# Tuning a nanobody against an anti-sigma factor antagonist

The target is a bacterial anti-sigma factor antagonist, or possibly one domain of it.

Target sequence: MDTQIRTEQGIDIITLHGHLDTRSSPAVQAAVLPRVTAKGKMILDLREVSYMSSAGLRVLLSLYRHTSNQQGALVLVGVSEEIRDTMEITGFWNFFTACASMDEALRILGSESA

Starting nanobody, numbered sequentially along the chain: QVQLVESGGGLVQAGGSLRLSCAASGYIDSITIMGWFRQAPGKEREGVAAMFLGDGPALYADSVKGRFTISRDKGKNTVYLQMDSLKPEDTATYYCAAYTFDVAGELLFHWGQGTQVTVSS

This is the structural model for those sequences.
């Protein structure tokens, strides 16, 4: 698992590569949760995430909770069909804002430029 | 084991209200999230509302925001779903759910037998 973090137009973009599972989830959570700020905007780029366990889902839920507590926004990009199916079966899919492309995510969160 | 008991379902006219209850018992010390899911005939299961049993806001599906309110009894592992301004499209079986972590720290999902909500036009 590789985690890259950058900021574009005041939006934090976290890009994950590999498997989001029991082994990788603690490090990912430790890297990402501290980046949640008051009214902050965050994109979690999952286009290169091929597998997510229930530990990975816990990271997503923790991130959603912390973002909501800070009055912020979170968009997921590139969730694979397999990962989406897992989120639908557990009932969490419809809580997240998700889209297929980075451009769409930036548009959703870039309402400041409008 | 975690046991979940739902109650409060029934038949109601559109615009009406219902309040669902869910009591959790058994090995409840590790429950971190409780919530409600629904499934209508021929449709996929969807989350309706959930809450962390610690701090944090409730989570709502967009289709129910402003109409449904999830709450809990302080000091009990009981959650409620107040459903106001009900619409025929809210007709579904509603399941209470609880999320726990096992000894390895993996998230486990538990749900009850469900309670039917039918909203007539």

Nothing here has been measured: all structures and effects on binding are a model's predictions.

## CDR3 and position 52

What does L107H do in the binder's CDR3? Predicted affinity is lower, so the starting design remains the baseline. The model cannot place the nanobody reliably with either leucine or histidine here, which leaves no contacts to explain the difference.

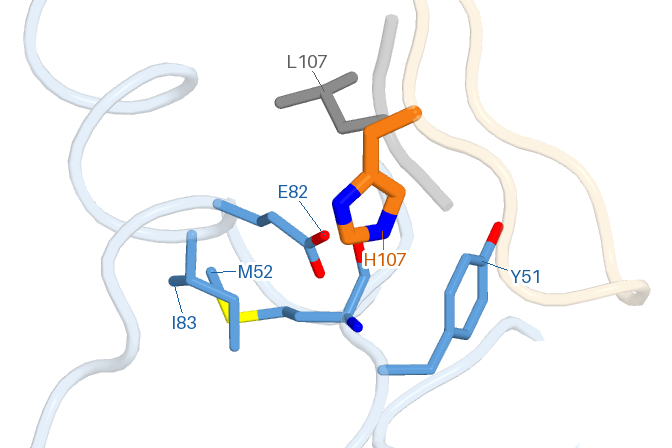
L107H near the target's Tyr51, Met52, Glu82 and Ile83, with the old binder laid onto the new pose, the old side chain gray, the new one orange and target residues blue. Only one of the repeated predictions is pictured each time, with dashes for its possible hydrogen bonds; the text goes by what most predictions agree on, which may be fewer bonds.

How about F52W, in CDR2? This substitution is expected to help, and it joins the baseline. The previously uncertain complex now takes a defined shape, with the binder's Trp52 resting against the target's Leu61 and Arg65. A broad aromatic ring plausibly suits both the leucine and the long hydrocarbon stretch of the arginine.

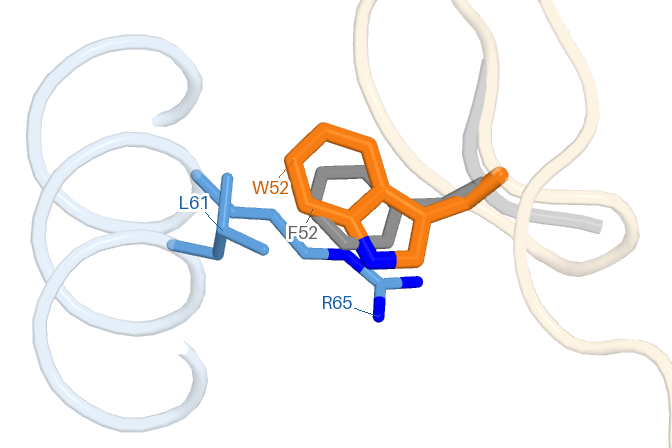
F52W beside the target's Leu61 and Arg65.

What happens with W52N at the same position? The modelled interface deteriorates sharply, and Trp52 stays. With asparagine, the binder's placement becomes uncertain again. A short polar amide probably cannot cover the target's Leu61 and Arg65 as a ring does.

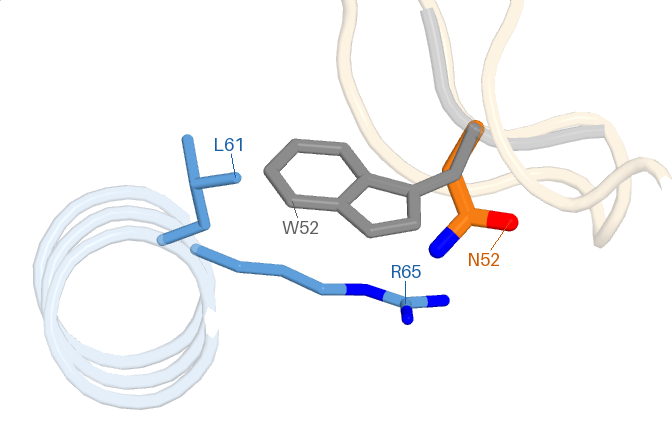
W52N with the target's Leu61 and Arg65, the variant laid onto the earlier design's pose.

Back in CDR3, how does D102L fare? Computed binding goes up, and Leu102 is carried forward. Asp102 only grazes the target's Arg58, whereas Leu102 hydrogen-bonds to it through the backbone. Nearby, the binder's Phe101 meets the target's Leu61 and Gly105 gains a backbone hydrogen bond to the target's Ser54, while Glu106 loses its bond to the target's Thr22. The benefit seems to come from the loop resettling, more than from the leucine side chain itself.

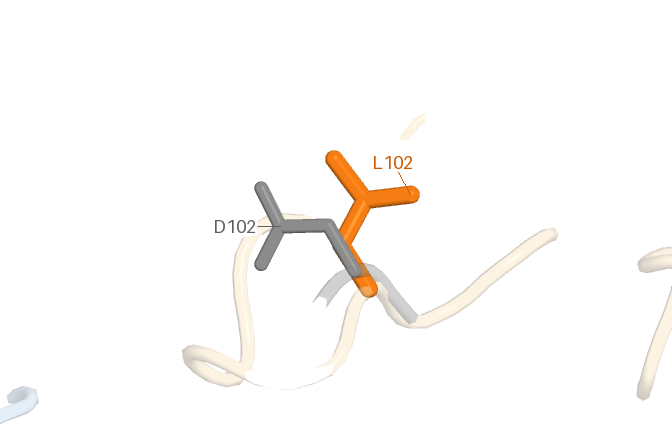
D102L, with no target residue close enough to be drawn.

## CDR2 and the target's Arg65

What follows from P57G in CDR2? The result is a predicted gain, and the baseline takes on Gly57. Pro57 lies against the target's Arg65 and Ser68, while glycine merely brushes Arg65.

Other contacts shift too. The binder's Ala61 replaces Ala50 against the target's Phe95, Phe101 moves from the target's Leu61 to Ser54, and Asp55 loses a backbone hydrogen bond to Arg65. Trading rigid proline for flexible glycine may let the binder seat itself differently, though the contacts alone do not explain the gain.

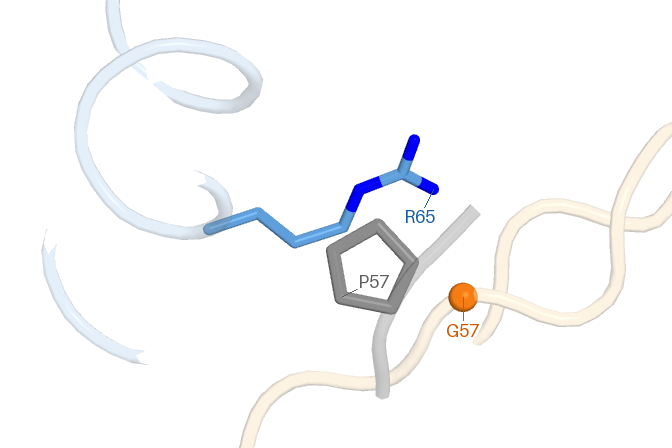
P57G near the target's Arg65, with the old binder laid onto the new pose.

And D55Y, two residues away? Predicted affinity is much lower, so Asp55 is retained. The aspartate forms a salt bridge with the target's Arg65, while tyrosine finds no lasting partner. The binder's framework Arg45 gains a hydrogen bond to the backbone of the target's Glu88, but that apparently cannot make up for the missing charge pair.

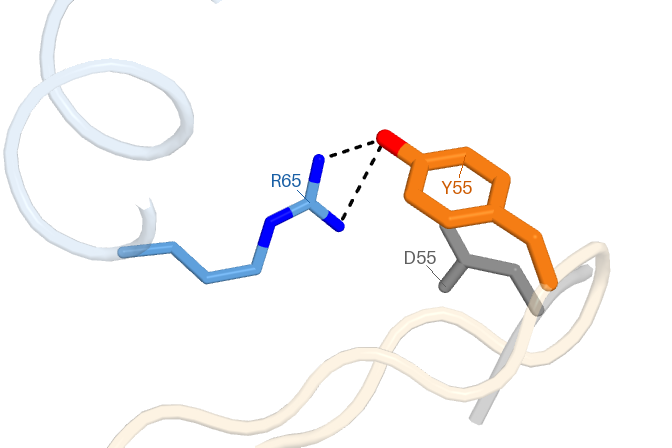
D55Y beside the target's Arg65.

What does the reversion W52F do in this setting? Computed binding is about the same, and the baseline keeps tryptophan. Trp52 now touches the target's Leu61, Ser62 and Arg65, and phenylalanine gives up only Ser62. Either ring seems sufficient once Leu102 and Gly57 are present, a reminder that a substitution's value depends on the rest of the design.

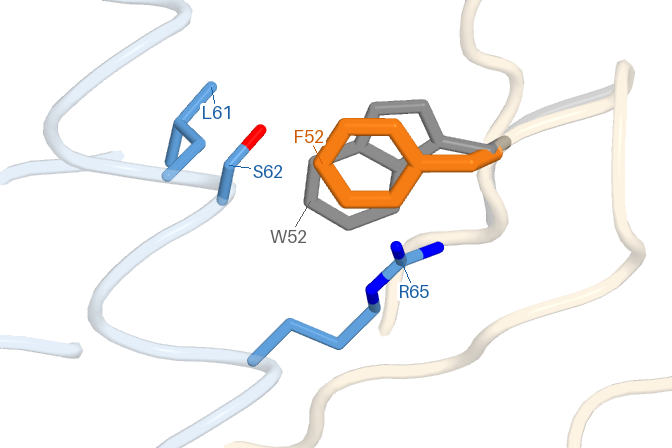
W52F with the target's Leu61, Ser62 and Arg65.

## CDR3 from Tyr99 to Leu107

How do Y99F/A104S perform together? The modelled interface holds roughly steady, and neither is adopted. The binder's Tyr99 sits against the target's Thr90 and Phe92 and hydrogen-bonds to the Thr90 backbone. Phenylalanine loses that bond but preserves the packing. Ser104, like the alanine before it, only skims the target's Thr22. The tyrosine hydroxyl looks dispensable, although a paired trial could hide offsetting effects.

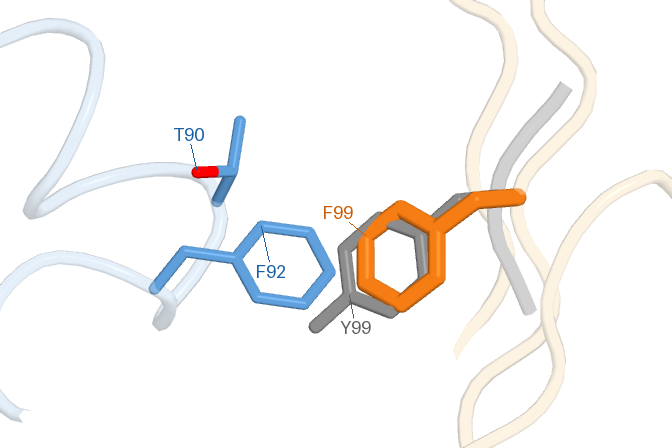
Y99F with the target's Thr90 and Phe92.

What is the effect of L107V? It is expected to hurt, so Leu107 remains. Leucine leans on the target's Thr90, and valine touches both Thr90 and Ser54. The binder's Phe101 also regains the target's Leu61, while the backbones of Leu102 and Val103 bond to the target's Ser54 and Thr22, respectively. These contacts do not account for the loss, and they show that more contacts need not mean a better design.

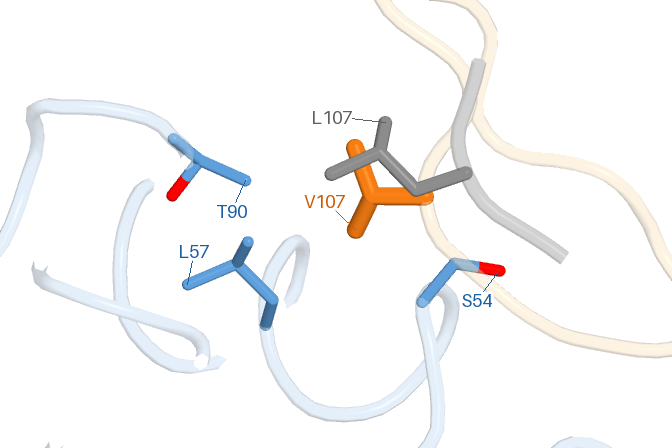
L107V among the target's Ser54, Leu57 and Thr90.

Where does Y99H leave the design? Computed binding goes down, and tyrosine stays. His99 keeps the hydrogen bond to the target's Thr90 backbone and still meets Phe92, but it no longer packs against Thr90. The binder's Ala61 also leaves the target's Phe95. Set beside the phenylalanine variant, this suggests that a large, mostly nonpolar ring matters more here than the hydrogen bond.

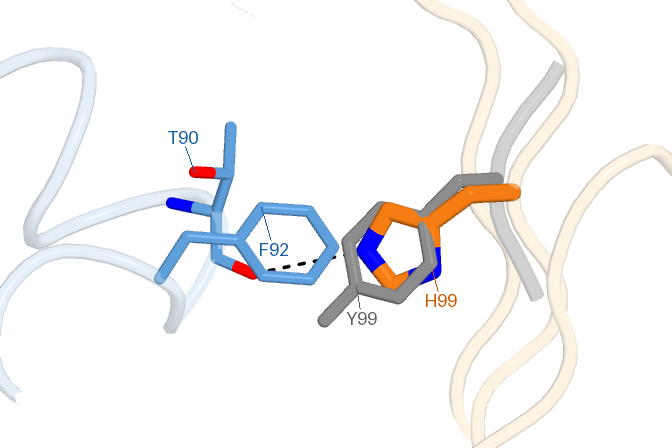
Y99H with the target's Thr90 and Phe92.

What does G105D bring to the loop? Predicted affinity is essentially unchanged, and the baseline keeps glycine. Gly105 uses its backbone to hydrogen-bond with both the backbone and side chain of the target's Ser54. Aspartate loses the backbone-to-backbone bond, retains the other, and adds hydrogen bonds and close contact with the target's Thr22 and Ser53. The new bonds may only repay the lost one and the cost of pulling a charge out of water.

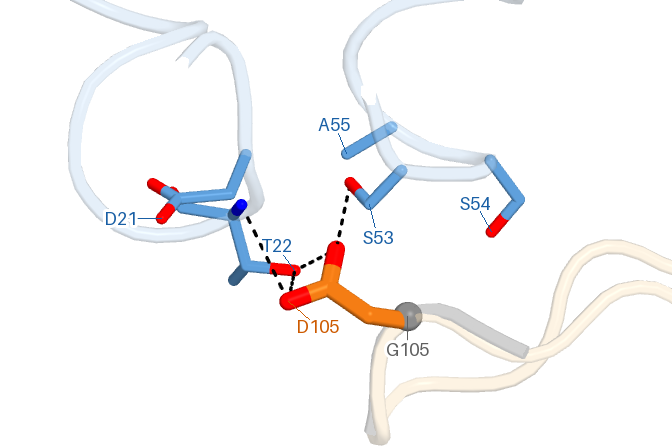
G105D near the target's Asp21, Thr22, Ser53, Ser54 and Ala55.

Does A104Y/E106R shift the balance? Computed binding hardly moves, so neither substitution is kept. Despite its size, Tyr104 makes the same glancing contact with the target's Thr22 as alanine. Arg106 preserves the backbone hydrogen bond that Glu106 makes to the target's Ser54, and the binder's Gly105 adds one to Thr22. A backbone contact does not need a particular side chain, which may be why reversing the charge is tolerated.

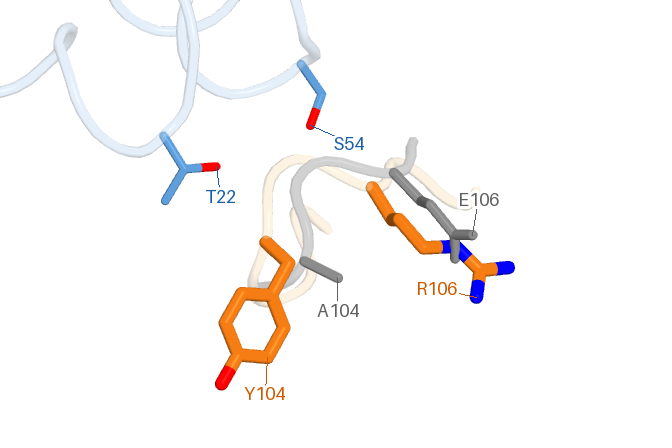
A104Y/E106R near the target's Thr22 and Ser54.

What comes of Y99E? It brings a large predicted loss, and Tyr99 remains in the baseline. Glutamate gives up both the packing and the hydrogen bond at the target's Thr90, and scarcely reaches Phe92. The binder's Phe109 now meets Phe92, but Ala61 loses the target's Phe95 and Gly105 loses a bond to the target's Ser54. A charged, ringless side chain appears badly matched to this largely nonpolar patch.

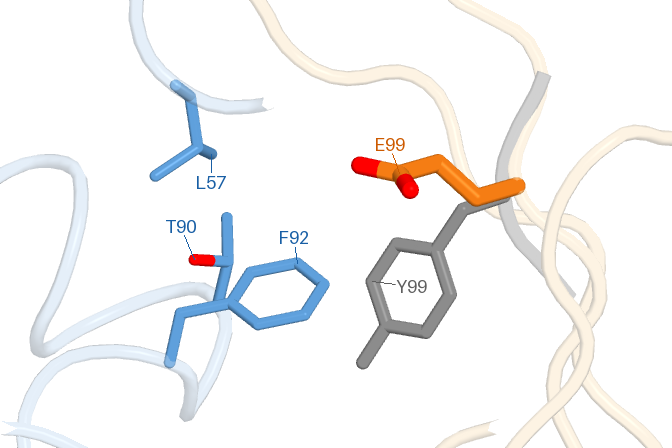
Y99E among the target's Leu57, Thr90 and Phe92.

## Across the three loops

How does L59V play out in CDR2? The modelled interface improves, and Val59 enters the baseline. Leucine contacts the target's Tyr64, Arg65 and Phe95, while valine keeps Tyr64 and Arg65 and lets go of Phe95. The smaller hydrophobic side chain may fit more comfortably, but the contacts offer no direct explanation.

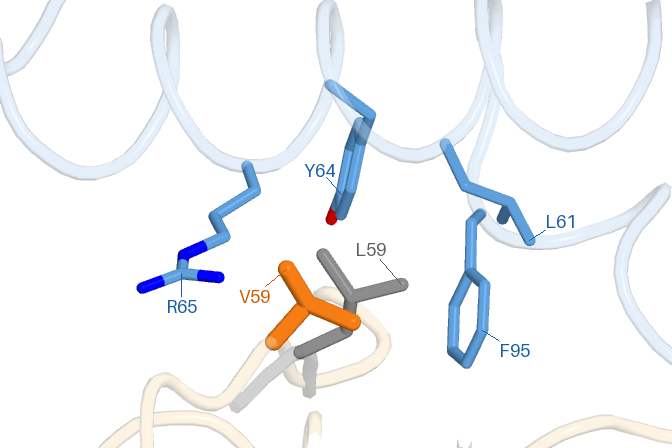
L59V among the target's Leu61, Tyr64, Arg65 and Phe95.

What about T32N/A104T, spanning CDR1 and CDR3? Predicted affinity is higher, and both are carried forward. Before and after, the binder's residue 32 only brushes the target's Arg58, and residue 104 only brushes the target's Thr22. The contacts leave the gain unexplained, and neither substitution can be credited alone.

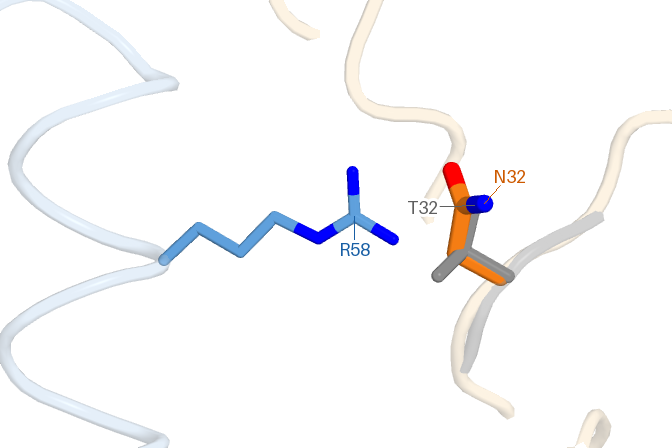
T32N beside the target's Arg58.

What happens when D55E/Y99E are made together? Computed binding goes down steeply, and the baseline is unchanged. The model can no longer position the binder with confidence, so neither Asp55's salt bridge to the target's Arg65 nor Tyr99's contacts with the target's Thr90 and Phe92 have a dependable counterpart. Y99E alone causes a large predicted loss and could suffice here. Whether position 55 accepts the longer acid remains open.

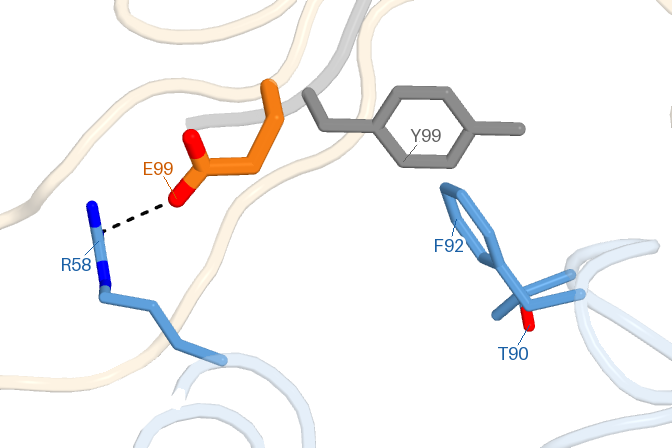
Y99E with the target's Arg58, Thr90 and Phe92.

## The whole interface

The best design carries T32N/F52W/P57G/L59V/D102L/A104T. Its predicted binding is far better than the starting design's, and the model is confident in its interface.

Final sequence: QVQLVESGGGLVQAGGSLRLSCAASGYIDSINIMGWFRQAPGKEREGVAAMWLGDGGAVYADSVKGRFTISRDKGKNTVYLQMDSLKPEDTATYYCAAYTFLVTGELLFHWGQGTQVTVSS

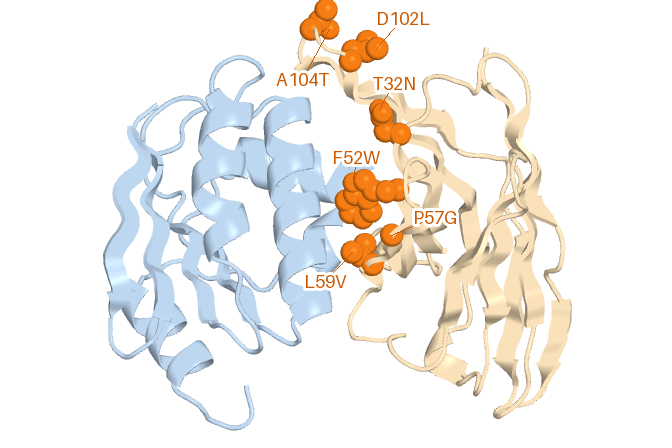
The final complex, with the target pale blue, the binder pale orange and side chains that differ from the start as orange spheres.

On the target's helical surface around Leu61, Tyr64 and Arg65, the predictions favor an aromatic ring at binder position 52, aspartate at 55 to pair with Arg65, and valine over leucine at 59. At the target's Thr90 and Phe92, they favor a large ring at binder position 99, with tyrosine and apparently phenylalanine both serving.

Near the target's Thr22 and Ser54, the binder's Gly105 and Glu106 bond through their backbones, and side chains at 104 to 106 seem fairly free to vary. Gly57 and Leu102 are favored too, perhaps for their effect on loop shape, and Asn32 and Thr104 are supported only as a pair.

Other binder contacts go untested. Phe101 lies against the target's Ser54, Leu57 and Arg58, and Phe109 against Thr90. Framework residues 45 to 47 meet the target's Ile89, Gly91 and Asn94, Tyr60 bonds to its Tyr64, and Ala61 touches its Phe95. The binder's Glu44 sits near the like-charged target Glu88, a possible repulsion.

The predictions argue against a small polar residue at binder position 52, tyrosine in place of the acid at 55, histidine or especially glutamate at 99, and replacing Leu107 with valine or histidine.